Target, a molybdopterin-binding protein from Sphingobacteriales: MKKLFTLILFVYAANAFAQEKNQQTSKFAIVGDVEKESVITLDSLKQYKVSEIGDINVTDHTGTFKHKDDKLKGVLLKDVLSHTKFKTTSPKLLSRFYFVCTGVDGYKVVYSWNELYNTMVGDHVYIIMEKNGISIDKMPESIQMTSAADMKTGRRYLHNLDKIVVAQVQ

Starting nanobody, numbered sequentially like the target: EVQLQESGGGLVQAGGSLRLSCAASGSPISPYVLGWYRQAPGKQREVVAVISSRGKAAYVDSVKGRFTISRDNAKNTVYLQMNSLKPEDTAVYYCNVRKGSPSDPDEWGKGTLVTVSS

Folding the sequences together gives this model.
Amino acid sequence: MKKLFTLILFVYAANAFAQEKNQQTSKFAIVGDVEKESVITLDSLKQYKVSEIGDINVTDHTGTFKHKDDKLKGVLLKDVLSHTKFKTTSPKLLSRFYFVCTGVDGYKVVYSWNELYNTMVGDHVYIIMEKNGISIDKMPESIQMTSAADMKTGRRYLHNLDKIVVAQVQ
Amino acid sequence: EVQLQESGGGLVQAGGSLRLSCAASGSPISPYVLGWYRQAPGKQREVVAVISSRGKAAYVDSVKGRFTISRDNAKNTVYLQMNSLKPEDTAVYYCNVRKGSPSDPDEWGKGTLVTVSS
């Protein structure tokens, strides 16, 4: 009787922890090497310029096709970060900066400052505002990010964005 | 490991209804986002409906109001009720479990063919 109750409680606890890891987000924090930490909400995101992205083929990390998403719209990550003052003493030191975007499940994707602000890739790194006719308010796994110009789009596809850590190489 | 098996496909007249089922085995589906996708002839596989672990559903515009996704965690099963079927709904329908990060392979069923005749 006791061992059965213990096993049942352990199974319930494990399921509860797994469900917490898949919880969708409605906000994320910008933290780390910034002068002032901030929180970005769904309402905040709606204030940015929304671009029409088009269609994307979603792959896994090996490049194997999963599915197509269509009618994507997004806001550029570089625009969202433009309101943040990075902790630096000189503009040339921005080249040492990078951004760690983390979902609630702990999955992380990385962008450098140069990639976002000094390459064409940065013109295609989005927080998704709409896809497949489904707005960000209605997405089960919002907030989502993608790097639409990547060859293997699944590598930096992120669900349930929780935080962006601003860091620099020392 | 989750193994997925769809059922309920077939031939139906326009305006008719079908109910697709996807039975999962190997592990519980309760913590995962589930979905129905379809691949029409000559097209790539695309989303139809998704349902969160907490039961929040979303639909593409072409099926909104006609299709209903639901989940029964106790039976380890996800459903797609398809009403007011149109010839454009003709496709192979796939059940999907998103277990890991977006970069990981998903778990897919083998698919069930739905043919809607005019």
């Amino acid at each position: 009787m006791k061992k059965l109750f213990t096993l049942i409680l352990f199974v319930y606890a494990a399921n509860a922890f797994a469900q917490e890891k898949n919880q969708q987000t409605s906000k994320f924090a910008i933290v780390g090497d910034v002068e002032k930490e901030s929180v970005i909400t769904l309402d905040s995101l709606k204030q940015y310029k929304v671009s029409e992205i088009g269609d994307i083929n979603v792959t896994d990390h090996t490049g194997t096709f999963k599915h197509k998403d269509d009618k994507l719209k997004g806001v550029l990550l570089k625009d969202v970060l433009s309101h943040t003052k990075f902790k630096t003493t000189s503009p040339k030191l921005l080249s040492r900066f990078y951004f760690v975007c983390t979902g609630v499940d702990g999955y992380k994707v990385v962008y450098s400052w140069n990639e976002l602000y000094n390459t064409m890739v940065g013109d295609h790194v989005y927080i998704i505002m709409e896809k497949n006719g489904i707005s960000i308010d209605k997405m089960p796994e919002s907030i989502q990010m993608t790097s639409a110009a990547d060859m293997k789009t699944g590598r930096r596809y992120l669900h349930n964005l929780d935080k962006i850590v601003v860091a620099q190489v020392q | 490991e989750v193994q997925l098996q769809e059922s309920g496909g077939g031939l139906v007249q326009a305006g008719g209804s079908l109910r697709l089922s996807c039975a999962a085995s190997g592990s519980p589906i309760s913590p995962y986002v589930l979905g129905w996708y379809r691949q029409a002839p000559g097209k790539q596989r695309e989303v139809v409906a998704v349902i969160s672990s907490r039961g929040k559903a979303a639909y593409v515009d072409s099926v909104k109001g006609r299709f209903t996704i639901s989940r029964d965690n106790a039976k380890n099963t996800v459903y797609l009720q398809m009403n007011s079927l149109k010839p454009e709904d003709t496709a192979v329908y796939y059940c999907n479990v998103r277990k890991g990060s977006p970069s990981d392979p998903d778990e897919w069923g083998k698919g069930t063919l739905v043919t809607v005749s005019s």

All structures and outcomes here come from computed predictions of the interface, not from measurements of binding.

## Design 1: K56V/D104E

The nanobody's K56, in CDR2, hydrogen-bonded to the backbone of target D137 and lay against K138, while its D104, in CDR3, made a backbone hydrogen bond to target K66. With both mutated, predicted affinity fell sharply. No reliable complex emerged. Valine cannot donate lysine's side-chain hydrogen bond, but the effects of the two mutations could not be separated.

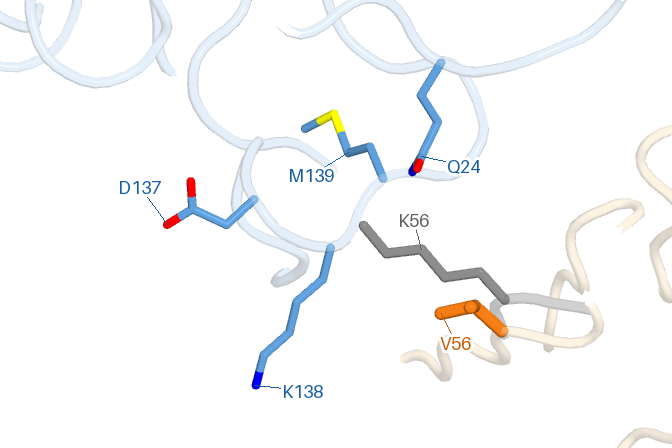
K56V near target D137, K138 and M139, with the old side chain gray, the new one orange and target residues blue. Only one of the repeated predictions is pictured each time, with dashes for its possible hydrogen bonds; the text counts only contacts that most of the models share.

## Design 2: R98W

In CDR3, R98 formed a salt bridge with target E141, touched H159 and sat near the like-charged K66. Tryptophan was strongly disfavored by the calculation, which found no dependable binding mode. Losing the charge opposite target E141 probably mattered, as may the bulk of the ring.

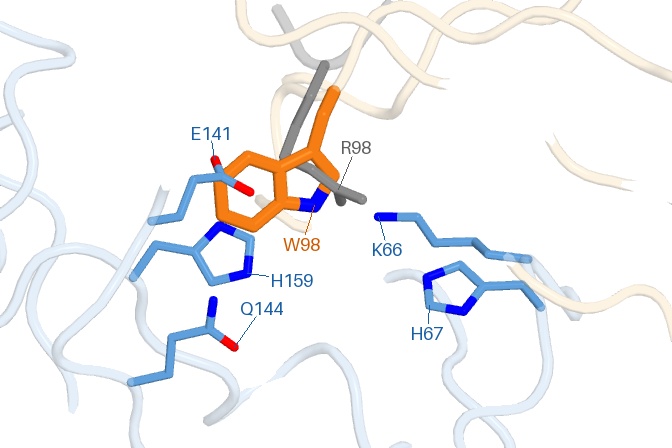
R98W, laid onto the earlier design's pose, with target K66, H67, E141, Q144 and H159.

## Design 3: S103L

S103 of CDR3 touched and hydrogen-bonded to target Y107 and shared a backbone hydrogen bond with H61. Leucine brought a predicted gain, and this design became the current lead. L103 rested against target Y107 without either bond, and the hydrogen bonds to target N22 and N57 also disappeared. A larger nonpolar side chain may have suited the aromatic surface, though the contacts alone did not explain the gain.

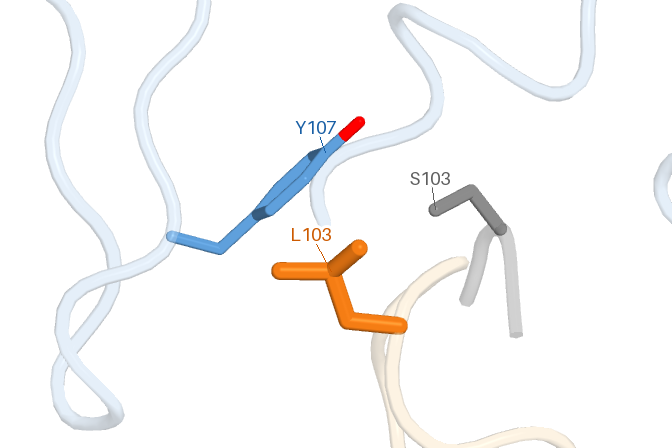
S103L beside target Y107, with the old binder laid onto the new pose.

## Design 4: K56I/S101N

In the current lead, K56 hydrogen-bonded to the backbone of target D137 and M139 and touched K138, M139 and P140. The nanobody's S101 lay against target Y107. This pair scored far below the lead and could not be placed reliably. Another hydrophobic replacement cast suspicion on position 56, although S101N might have contributed.

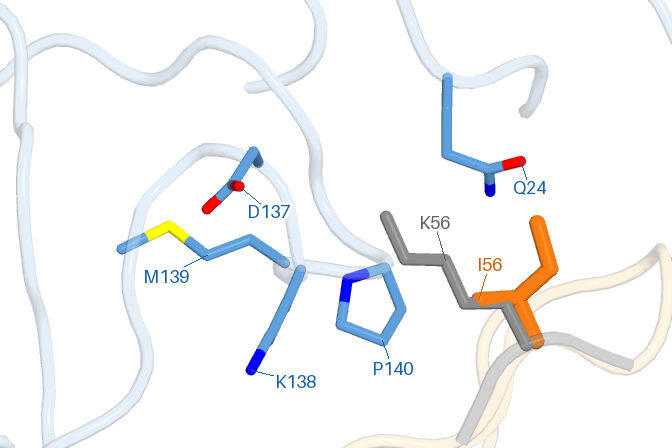
K56I with target Q24, D137, K138, M139 and P140.

## Design 5: V50E

V50, in CDR2, made a nonpolar contact with target P140. The predicted effect of glutamate was negative. E50 still touched P140 but also reached target E141, bringing together two acidic groups that probably repelled each other.

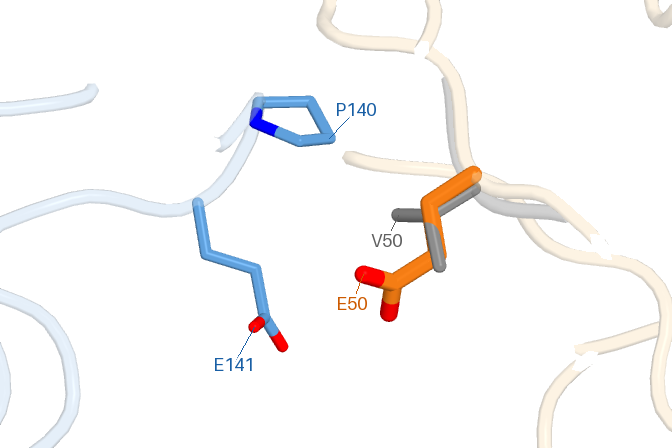
V50E beside target P140 and E141.

## Design 6: R98Y

The lead's R98 paired with target E141 and lay near the positively charged K131. Tyrosine caused a large predicted loss, leaving the binding mode uncertain. Like tryptophan, it put a neutral ring in place of a flexible, positive side chain, which seemed a poor match for the target's glutamate.

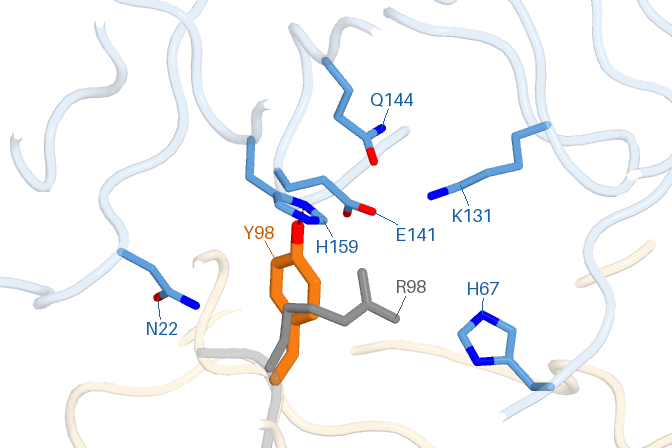
R98Y with target N22, H67, K131, E141, Q144 and H159.

## Design 7: R98Y/G100Y

Here the salt-bridging R98 was replaced together with G100, a CDR3 residue that only grazed target D105, H159 and N160. The design scored below the current lead, though less severely than R98Y alone. Y98 touched and hydrogen-bonded to target E141, and Y100 leaned against target H159. G100Y thus partly compensated for R98Y, perhaps by steadying the loop through this added contact.

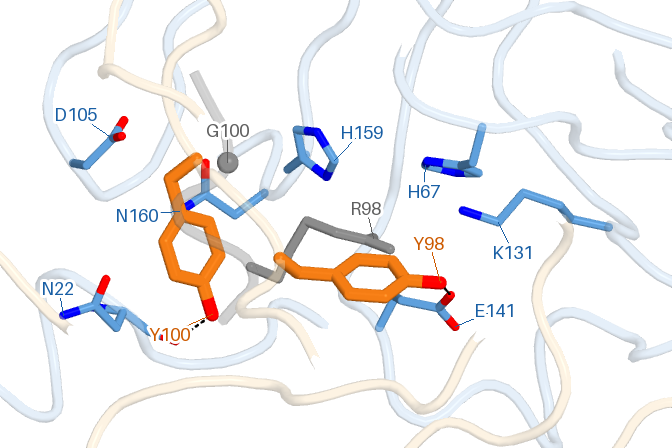
R98Y/G100Y with target N22, H67, D105, K131, E141, H159 and N160.

## Design 8: P31G

P31, in CDR1, rested against target N22. Glycine left predicted affinity essentially unchanged and was not carried forward. G31 scarcely reached N22, while the nanobody's P102 picked up a contact with target R155. The proline ring at position 31 apparently contributed little.

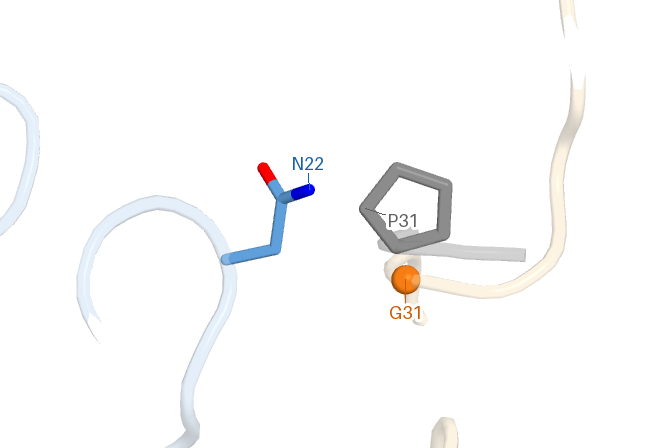
P31G beside target N22.

## Design 9: K56G

This mutation removed the side chain that ran along target K138 to P140 and bonded to the backbone of D137 and M139. Predicted affinity fell steeply, and no trustworthy complex was obtained. With no second mutation involved, the loss could be assigned to position 56. Lysine's long chain and terminal amino group, a good donor to backbone carbonyls, probably anchored CDR2 in a way that glycine, valine and isoleucine could not.

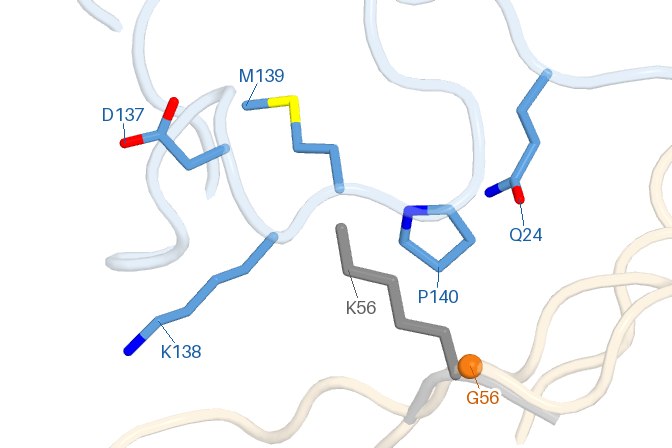
K56G with target Q24, D137, K138, M139 and P140.

## Design 10: P102S

P102 of CDR3 lay against target Y107. Serine was favored by the calculation and joined S103L in the current lead. S102 kept the contact with Y107, while its neighbors S101 and L103 lost theirs. Elsewhere, the nanobody's R98 gained a hydrogen bond to target H159, Q44 regained its bond to target N57, and V50 reached target E141. Releasing proline's backbone constraint may have let the loop settle more comfortably.

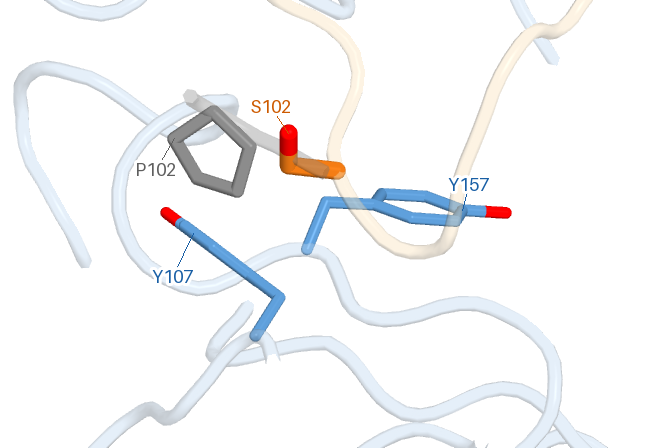
P102S with target Y107 and Y157, the old binder laid onto the new pose.

## Design 11: A58W

The small A58, in CDR2, fitted against target I134 and P140. The predicted effect of tryptophan was strongly negative, with no convincing docked structure. Although the patch was hydrophobic, it probably offered room for a methyl group and not for an indole ring.

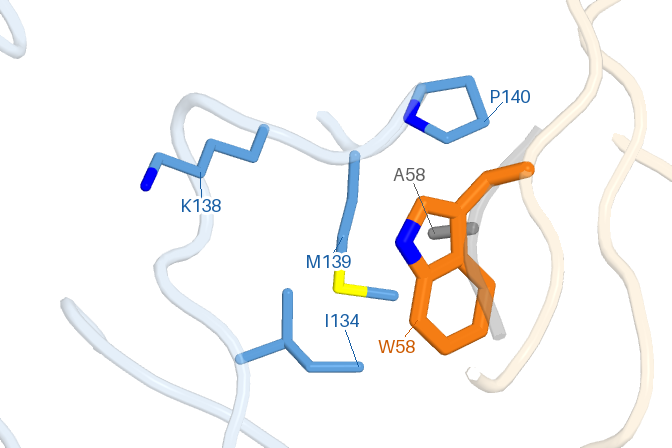
A58W with target I134, K138, M139 and P140.

## Design 12: R54G/R98K

In the current lead, R54 of CDR2 had no persistent partner, whereas R98 formed a salt bridge with target E141 and hydrogen-bonded to H159. Predicted affinity rose, and both mutations were carried into the new lead. G54 likewise made no lasting contact, and K98 lay against target E141 without a clear salt bridge. The nanobody's S101 gained contact with target G103 and a hydrogen bond to the backbone of V104. Unlike the aromatic replacements, lysine preserved a positive charge near the glutamate, but neither mutation was tested alone, so neither could take the credit.

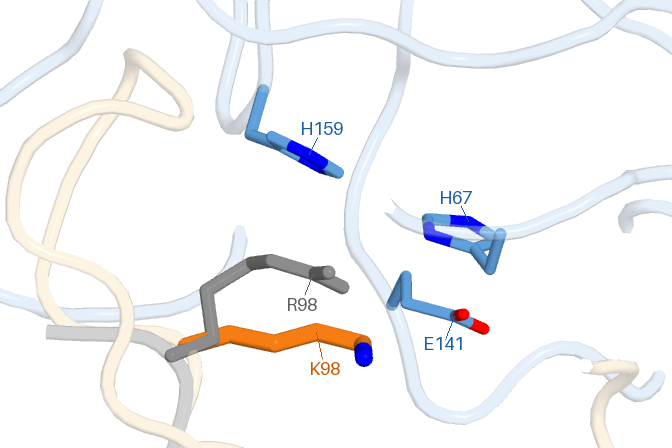
R98K with target H67, E141 and H159.

## Design 13: S102P

S102, which touched target Y107, was returned to proline. The result was a predicted loss. P102 still met Y107, and the nanobody's S101 and L103 regained their contacts with it, but S101 lost its hold on target G103, V104 and D105. Serine had now outscored proline in two backgrounds, suggesting that the rigid ring kept the loop from its better arrangement.

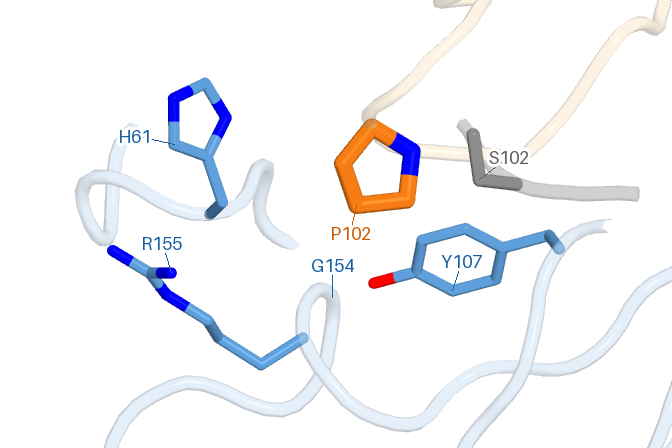
S102P with target H61, Y107, G154 and R155, the old binder laid onto the new pose.

## Design 14: S102E

The same serine beside target Y107 was next changed to glutamate. This design scored far below the current lead. E102 lay in a different place, among target V58, G154, Y157 and H159, and formed a salt bridge with K66 and several hydrogen bonds. Meanwhile, the nanobody's Q44 lost its bond to target N57, and K56 its bond to target M139. The new contacts did not explain the loss, but tucking in a larger, charged side chain may have cost more than they repaid.

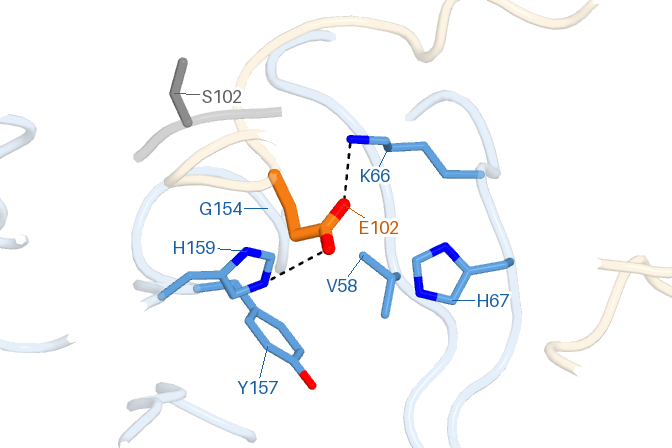
S102E with target V58, K66, H67, G154, Y157 and H159, the old binder laid onto the new pose.

## Design 15: V50F

The lead's V50 touched target P140 and E141. Phenylalanine was disfavored by the calculation. F50 met the same two residues, and the nanobody's K98 gained a salt bridge to E141, but K56 lost its packing against target M139 and L103 its contact with target V58. The ring may have crowded the interface; since glutamate also scored lower, the site seemed to prefer a compact nonpolar residue.

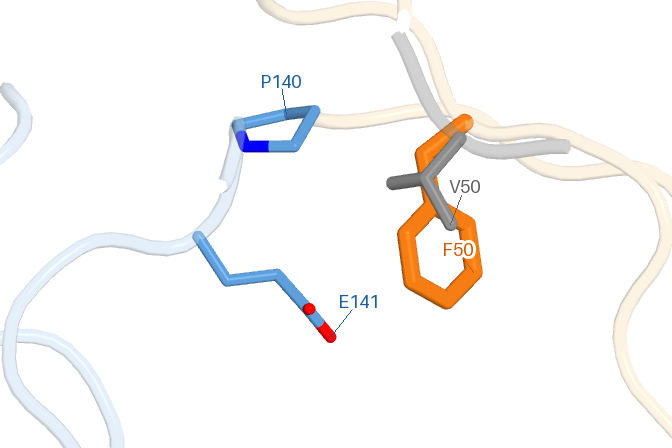
V50F beside target P140 and E141.

## What the predictions favored

Design 12, carrying R54G/R98K/P102S/S103L, was the best overall and scored far above the starting nanobody, with a confidently modelled interface.

Its sequence: EVQLQESGGGLVQAGGSLRLSCAASGSPISPYVLGWYRQAPGKQREVVAVISSGGKAAYVDSVKGRFTISRDNAKNTVYLQMNSLKPEDTAVYYCNVKKGSSLDPDEWGKGTLVTVSS

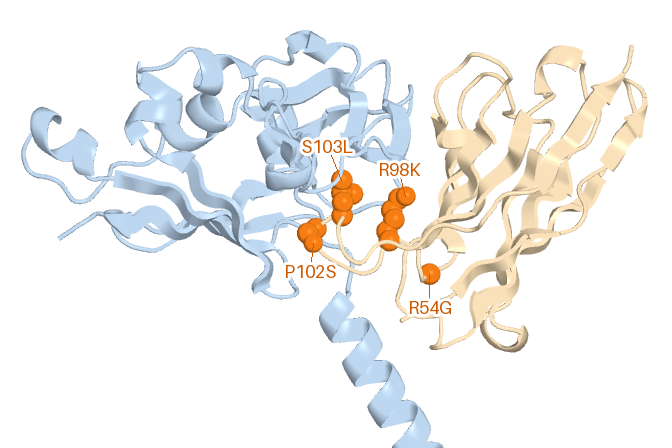
The final complex, with the target pale blue, the binder pale orange and the side chains that differ from the start shown as orange spheres.

Along the target's stretch from I134 to E141, the predictions favored a lysine at nanobody position 56 to bond with the backbone, small nonpolar residues at 50 and 58 against P140, and a flexible, positive side chain at 98 beside E141.

In CDR3, they favored a small, flexible serine at 102 against target Y107 and a hydrophobic leucine at 103, which ended up against target V58, Y157 and H159. The nanobody's S101 hydrogen-bonded to target V104, D105 and H159. Framework residues Y37, Q44, R45 and W108, never mutated, engaged target N57 and F65 to K68, while position 31 tolerated losing its side chain.

By these calculations, a binder should avoid losing its K56, placing aromatic rings at 50, 58 or 98, adding glutamate at 50 or 102, or stiffening 102 with proline.